Student: One glutamate stands out at this site: it sits on a target loop, with side chains from both binder helices gathered around it. The target is a probable molybdenum cofactor guanylyltransferase from Candidatus Tectomicrobia.

Its sequence is: MTPIFIDTDLVEENAIVSATASREVTGVVLAGGESRRMGQNKALMQLGGERLVDRVVRTLAESCAELLMVTNSPEVYADAGIRMVGDVWPGKGSLGGIYSAIYYADTPYVLVVACDMPFLQAASLTYLIEQIGDHDVVMPDVLGEQQPLHAIYGRTCLEPIRRRLEADRLKIVGFLPDVRVRTVTAAELHPFDPELLAFQNLNTPEEFEAAEHHLRGG

The starting minibinder, 64 residues long, is: PTEEEIRQALVNLIAAKARFERAREVYLKIPDDGSGDAEEDEVNQAAVIHRIKETTYESLVAAA

The two are predicted to dock like this:
Amino acid sequence: MTPIFIDTDLVEENAIVSATASREVTGVVLAGGESRRMGQNKALMQLGGERLVDRVVRTLAESCAELLMVTNSPEVYADAGIRMVGDVWPGKGSLGGIYSAIYYADTPYVLVVACDMPFLQAASLTYLIEQIGDHDVVMPDVLGEQQPLHAIYGRTCLEPIRRRLEADRLKIVGFLPDVRVRTVTAAELHPFDPELLAFQNLNTPEEFEAAEHHLRGG
Amino acid sequence: PTEEEIRQALVNLIAAKARFERAREVYLKIPDDGSGDAEEDEVNQAAVIHRIKETTYESLVAAA
């Protein structure tokens, strides 16, 4: 039997490139206190006997090996079973939450999702991760509206975002002209999520009731 | 599909389009100071709902 030549440098470089999709991304849930101001904490409301936050975490865990929650209320979410961090910049809205996700993650990219979108699709999240390449942001777009709380952000976004936070210019998408963005269309996501379930948040009792009926009638 | 199902899907699409157009108009006028997170959420969701109703209507028409 002839010994096999294995070039470990080439194998490791190819494995790193091939593995960048999954091991270079931290899944992040934004669970801000602002949801409480609507009269109840939506992340703790239940759908099908499971809290929304637990559904989101479970689906993120299918696509990302490391998970993080950005919250200023860690006691509320203590039983979610993942690492929790607070905002680096208090009072800076969802953009501040995205900054904190990137700042605290141990990976060069974060996949940021809101806690009120319980129908995330693991296959769609994996597809977004695969689109990273050398981009700074992977951003879904539906009818010209970007979906910044279902998107990937690289560590290179820290400085552009910091400049916005310092200037109190807090619209999430306002920094995107300063970075390289891969826009992912609804058509690209259609094979994984033809009903765009992943982007539907639940805000009203009627929407929760309809979602419950969908789970049962489905 | 029935004519009533197609008609109802068109009504739903028209309503979703109007919701999206209103939400976008409101959002574009909000200052860039963090006060507009809820309006940003609404325009993003309204876009999604509009696309869903559009797809539903087109599917029913194609099946007729």

Tutor: That is the target's Glu145. Every structure and every effect on binding we discuss is a computed prediction, not a measurement. Each trial makes a mutation in the best binder so far, which we call the baseline.

Student: Arg24, on the binder's first helix, forms a salt bridge with that glutamate. Is the Arg24Lys variant predicted to bind worse?

Tutor: Yes, worse, so Arg24 stays. The variant has no reliable placement on the target. Lysine keeps the charge, which suggests that arginine's reach or its broad hydrogen-bonding tip matters too.

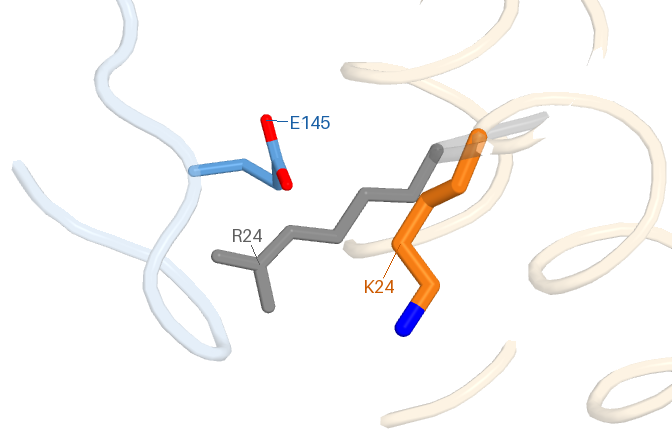
Arg24Lys beside target Glu145, with the old side chain in gray, the new one in orange and the target in blue. Dashes in these pictures mark polar contacts in a single prediction; only those that persist from model to model count as bonds in the text.

Student: Glu40, on the binder's second helix, rests against target Ile172. Would Glu40Lys be preferred over the baseline?

Tutor: No, the baseline is predicted to bind better. The variant's position is too uncertain to read contacts from, but a positive charge may be unwelcome near the target loop carrying Arg169 and Lys171.

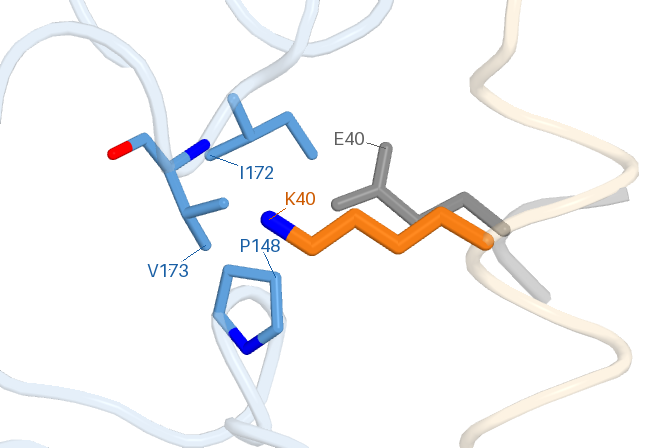
Glu40Lys laid onto the earlier design's pose, with target Pro148, Ile172 and Val173.

Student: Asp32, in the binder's loop, forms salt bridges with target Arg164 and Arg169, leans on Arg169 and Lys171, and hydrogen-bonds to the backbone of Leu170 and Lys171. How would you tag Asp32Tyr: better, worse or tie?

Tutor: Worse, by prediction, and no dependable bound arrangement emerges. A bulky neutral ring probably cannot replace a carboxylate among these positive side chains.

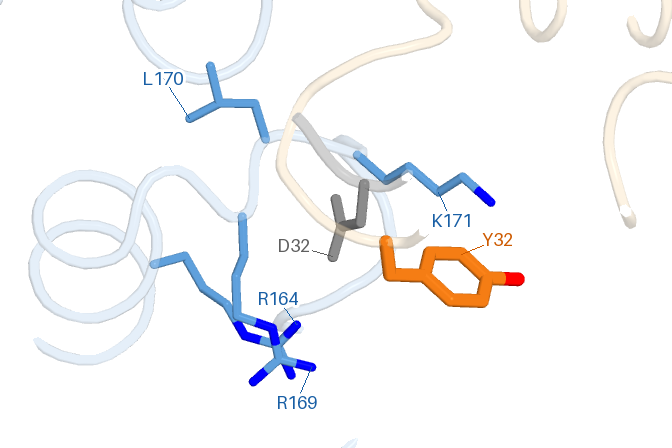
Asp32Tyr laid onto the earlier design's pose, with target Arg164, Arg169, Leu170 and Lys171.

Student: Asp37, on the binder's second helix, hydrogen-bonds to the backbone of target Ser94. Is Asp37Pro expected to weaken binding?

Tutor: Yes, it is predicted to bind worse, and where it docks is unclear. Proline's side chain cannot accept that hydrogen bond, and its ring may also constrain the helix.

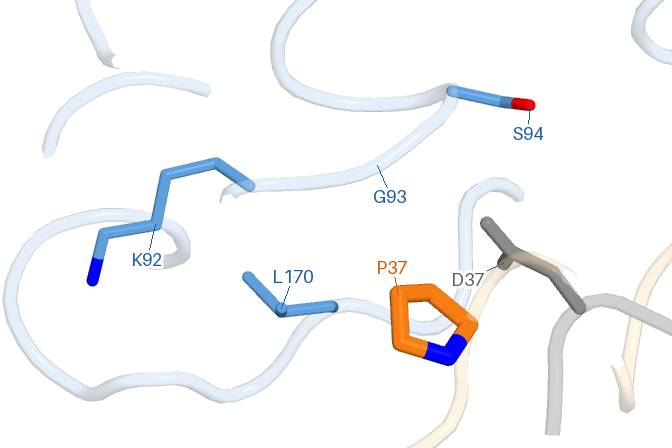
Asp37Pro with target Lys92, Gly93, Ser94 and Leu170.

Student: Farther along that helix, Arg51 lies against target Val142, Leu143 and Leu196. Would Arg51Tyr be favored for engaging the target?

Tutor: Yes, it is predicted to bind better and becomes the baseline. Tyrosine keeps those neighbors and adds target Ala186, so a ring seems to suit this hydrophobic patch. Elsewhere, binder Gln45 gains a hydrogen bond to target Glu207, and binder Ile52 shifts from target Leu196 to Glu195.

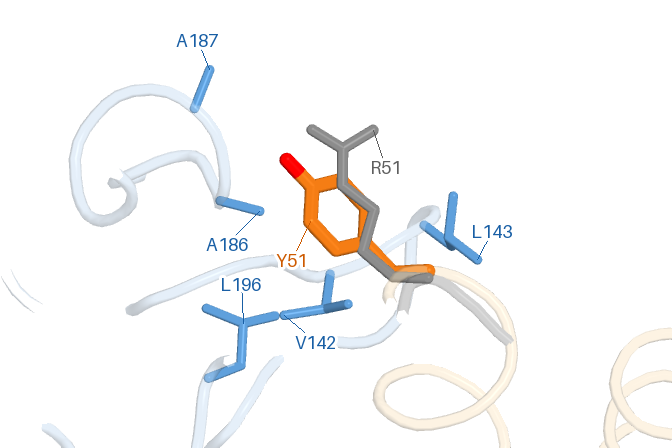
Arg51Tyr with target Val142, Leu143, Ala186, Ala187 and Leu196.

Student: One helical turn back, binder Val48 touches target Val142, Leu196 and Phe199. Is Val48Leu better, worse or a tie?

Tutor: Far worse in predicted binding, with no trustworthy pose. Both side chains are hydrophobic, so shape is the likely problem: the longer leucine may not fit where valine does.

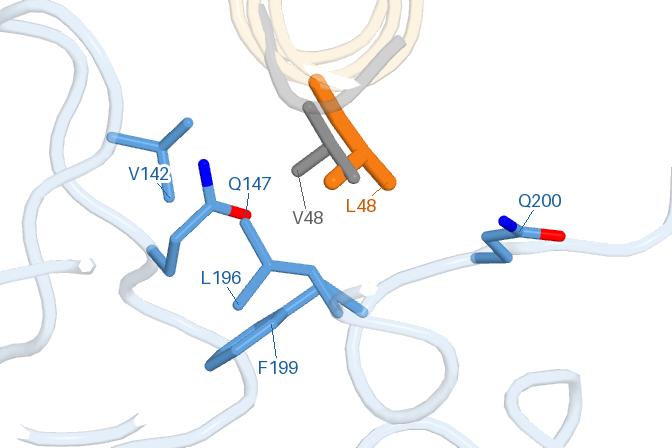
Val48Leu with target Val142, Gln147, Leu196, Phe199 and Gln200.

Student: The binder's Tyr51 covers target Val142, Leu143, Ala186 and Leu196. Is Tyr51Glu predicted to bind worse?

Tutor: Yes, worse. Glutamate loses Ala186 but keeps the others, while binder Ile52 regains target Leu196. A charged carboxylate is probably a poorer cover for this nonpolar surface than a ring.

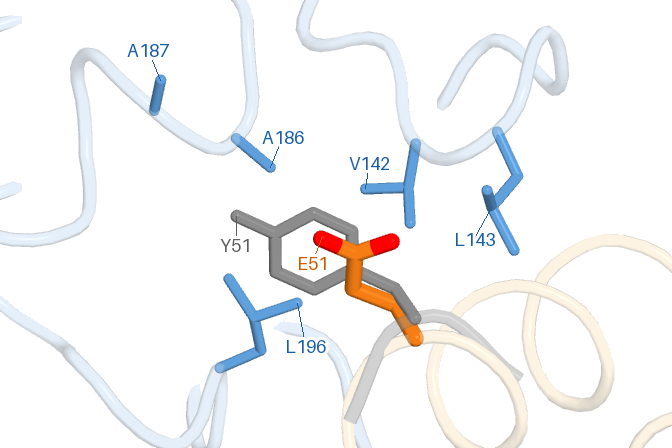
Tyr51Glu with target Val142, Leu143, Ala186 and Leu196.

Student: In this baseline, binder Asp32 pairs with target Arg164 and Arg169, rests on the latter, and shares a backbone hydrogen bond with Leu170. Would Asp32Phe be preferred?

Tutor: No, the baseline is predicted to bind far better, and the variant cannot be placed with confidence. As with tyrosine here, the likely cost is trading a negative charge for aromatic bulk.

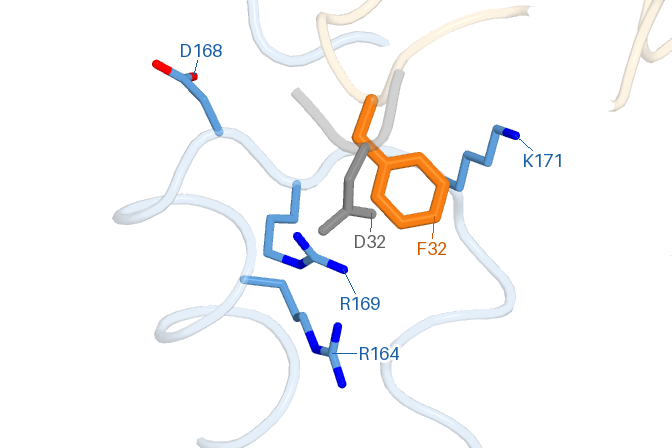
Asp32Phe with target Arg164, Asp168, Arg169 and Lys171.

Student: Gly34, in the binder's loop, only grazes target Leu170 and Lys171. Which tag does Gly34Ser get: better, worse or tie?

Tutor: Better in predicted binding, so it is carried forward. Serine grazes the same residues, while binder Asp37 gains contact with target Gly93 and binder Asp41 a hydrogen bond to target Asn201. Serine's own contacts don't explain the gain, though replacing a flexible glycine may steady the loop.

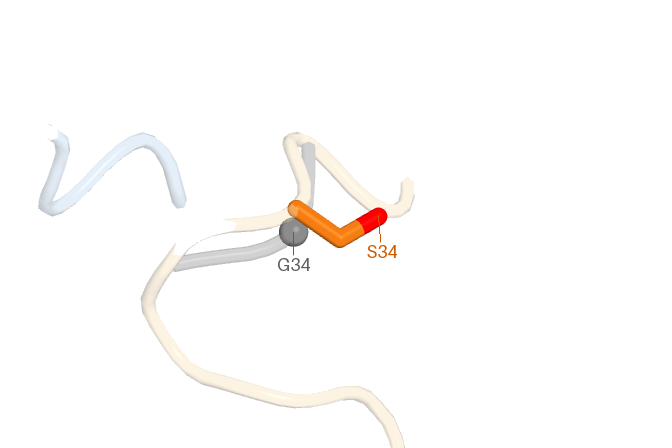
Gly34Ser, with no target residue close enough to be drawn.

Student: Binder Asp37 now nestles against target Gly93 and Ser94, hydrogen-bonding to that serine's backbone and side chain. Is Asp37Gly expected to bind worse?

Tutor: Yes, the prediction is far worse. Glycine holds no lasting contact, and the bond from binder Asp41 to target Asn201 disappears. Together with the proline result, this suggests that the aspartate side chain is an anchor.

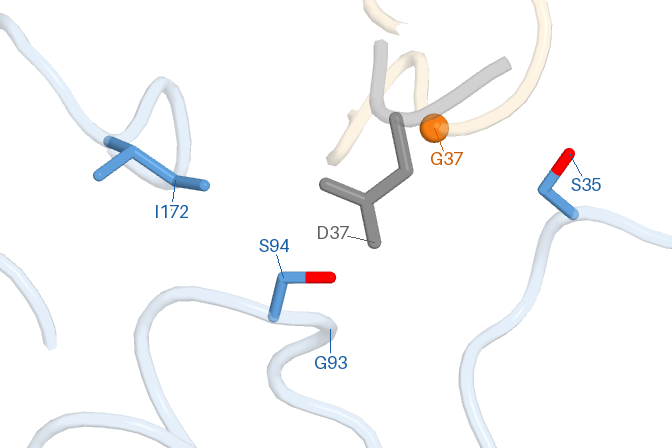
Asp37Gly with target Ser35, Gly93, Ser94 and Ile172.

Student: Binder Tyr51 still sits on target Val142, Leu143, Ala186 and Leu196. Would Tyr51Ile be chosen over the baseline?

Tutor: No, the baseline has the better predicted binding. Isoleucine keeps only Val142 and Leu143, although binder Ala47 picks up target Leu143. Being hydrophobic is apparently not enough: of the residues tried here, only tyrosine spans the patch as far as Ala186.

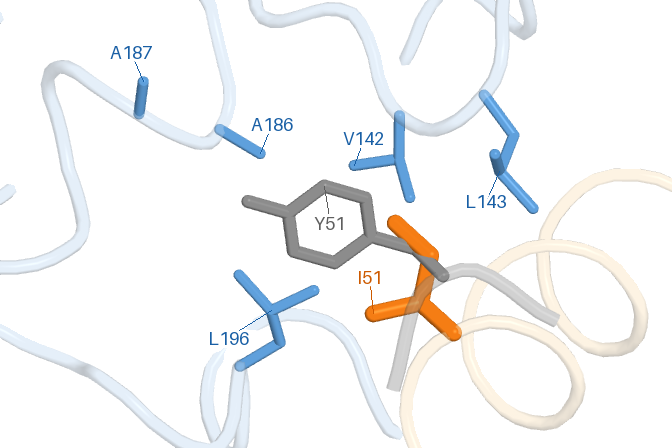
Tyr51Ile with target Val142, Leu143, Ala186 and Leu196.

Student: Gln45, on the binder's second helix, hydrogen-bonds to the backbone of target Asn201. Better, worse or tie for Gln45Phe?

Tutor: Far worse, as computed, with no convincing docked arrangement. Phenylalanine's side chain cannot make the amide's hydrogen bond, and its ring may crowd the interface as well.

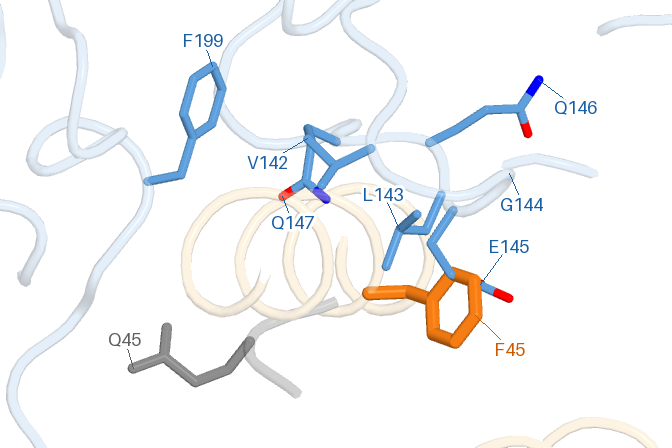
Gln45Phe laid onto the earlier design's pose, with target Val142 through Gln147 and Phe199.

Student: Back to binder Glu40, which touches target Ile172. Is Glu40Gln predicted to bind worse?

Tutor: No, better, and it joins the baseline. Glutamine only brushes target Pro148, Ile172 and Val173, so the contacts offer little explanation. A neutral side chain may be easier to accommodate beside these nonpolar residues than either charge, which would also fit the lysine result.

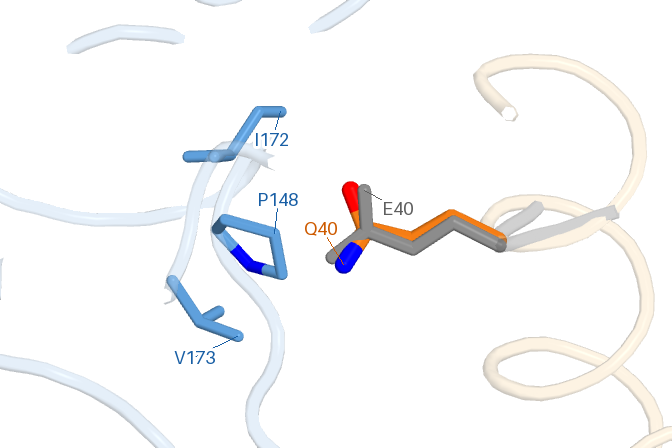
Glu40Gln with target Pro148, Ile172 and Val173.

Student: Asp33, in the binder's loop, lies against target Asp168. Would Asp33Ala be preferred?

Tutor: No, neither is predicted to bind better, so Asp33 stays. Alanine makes only glancing contact with target Asp168 and Leu170. The aspartate seems to contribute little on balance.

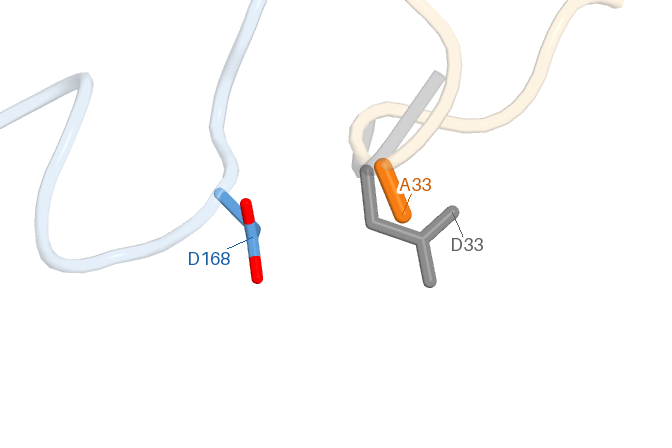
Asp33Ala with target Asp168.

Student: Val43, on the binder's second helix, rests on target Glu145. How would you tag Val43Leu: better, worse or tie?

Tutor: A predicted tie, and valine is kept. Leucine rests on the same glutamate. There is presumably spare room here, unlike at binder position 48, where the same substitution is so costly.

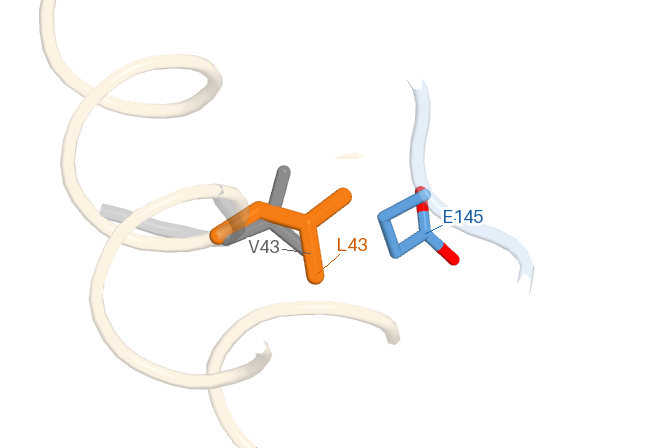
Val43Leu with target Glu145.

Student: Binder Asp32 now lies against target Arg169 in a salt bridge, and shares its backbone hydrogen bond with target Leu170. Is Asp32Glu expected to bind worse?

Tutor: No, predicted binding is about equal, and the baseline stands. Glutamate preserves all those interactions. Set beside the aromatic variants, this suggests that the negative charge matters more than exact length.

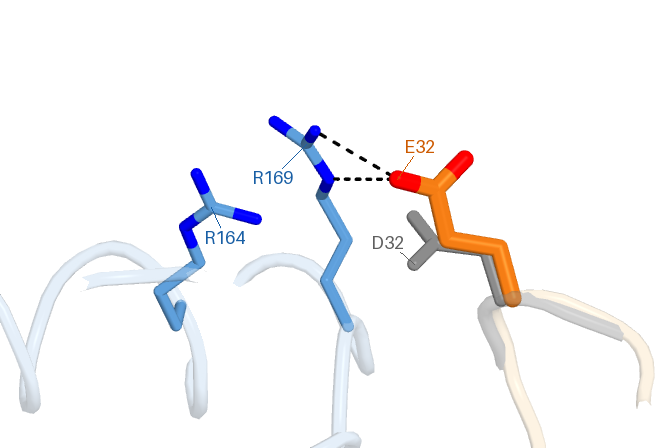
Asp32Glu with target Arg164 and Arg169.

Student: Phe20, on the binder's first helix, presses on target Leu143 and Glu145. Would Phe20His be favored over the baseline?

Tutor: Yes, it is predicted to bind better and is carried forward. Histidine gives up Leu143 but stays against Glu145 and hydrogen-bonds to it, while binder Val48 gains contact with target Gln200. A ring that can donate a hydrogen bond is probably the better partner for a carboxylate.

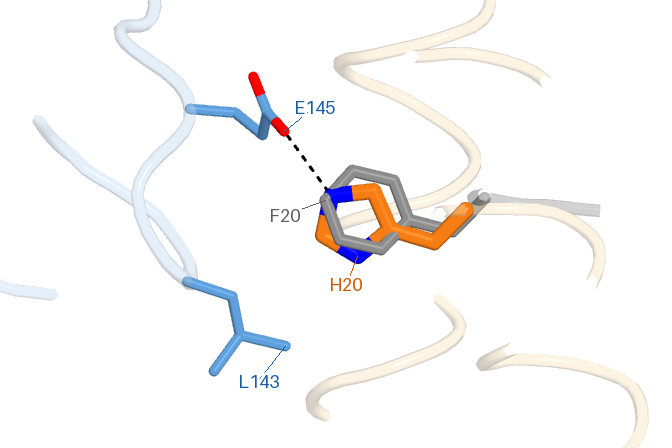
Phe20His with target Leu143 and Glu145.

Student: Tyr27, on the same binder helix, lies along target Lys171 and hydrogen-bonds to it through its own backbone. Is Tyr27Glu better, worse or a tie?

Tutor: Far worse in predicted binding, with no reliable placement. An acid beside a lysine sounds attractive, but the ring probably gives the lysine's hydrocarbon stem a surface that glutamate cannot supply.

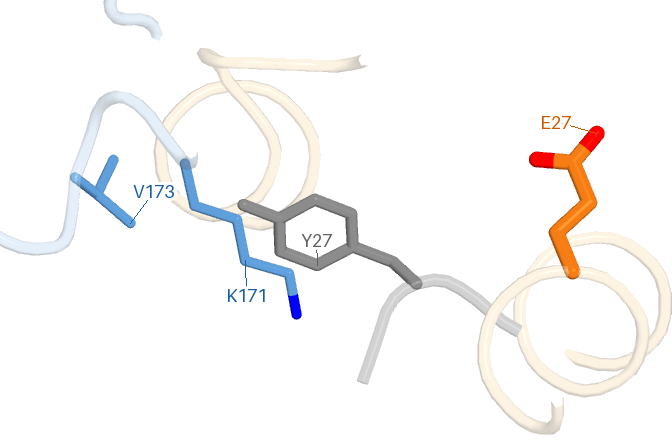
Tyr27Glu laid onto the earlier design's pose, with target Lys171 and Val173.

Student: Which design ranks highest overall?

Tutor: The one carrying Phe20His, Gly34Ser, Glu40Gln and Arg51Tyr. It is predicted to bind far better than the start, and its interface is modelled with confidence.

Its sequence is: PTEEEIRQALVNLIAAKARHERAREVYLKIPDDSSGDAEQDEVNQAAVIHYIKETTYESLVAAA

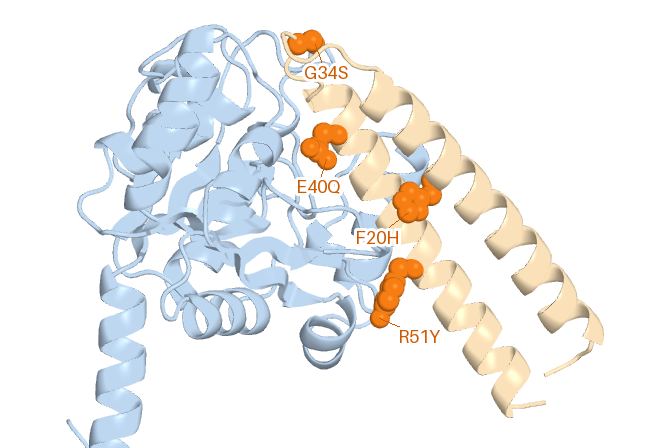
The whole final complex, with the target in pale blue, the binder in pale orange and the side chains that differ from the start as orange spheres.

Student: So what does this target want from a binder?

Tutor: Around target Glu145, the predictions favor hydrogen-bond donors: histidine at binder position 20, and arginine over lysine at 24. On the hydrophobic patch of target Val142, Leu143, Ala186 and Leu196, they favor a broad tyrosine at binder position 51, with a compact valine nearby at 48.

At the target's basic loop, they favor an acid of either length at binder position 32, facing target Arg169, and tyrosine at 27, against target Lys171. Binder Asp37 and Gln45 supply polar anchors to target Ser94 and Asn201. In supporting roles, the binder does better with serine at 34 and neutral glutamine at 40, while 33 and 43 tolerate the changes tried.

The predictions argue against aromatic rings at binder positions 32 and 45, glycine or proline at 37, lysine at 40, leucine at 48, and giving up either tyrosine, at 27 or 51, for a smaller side chain.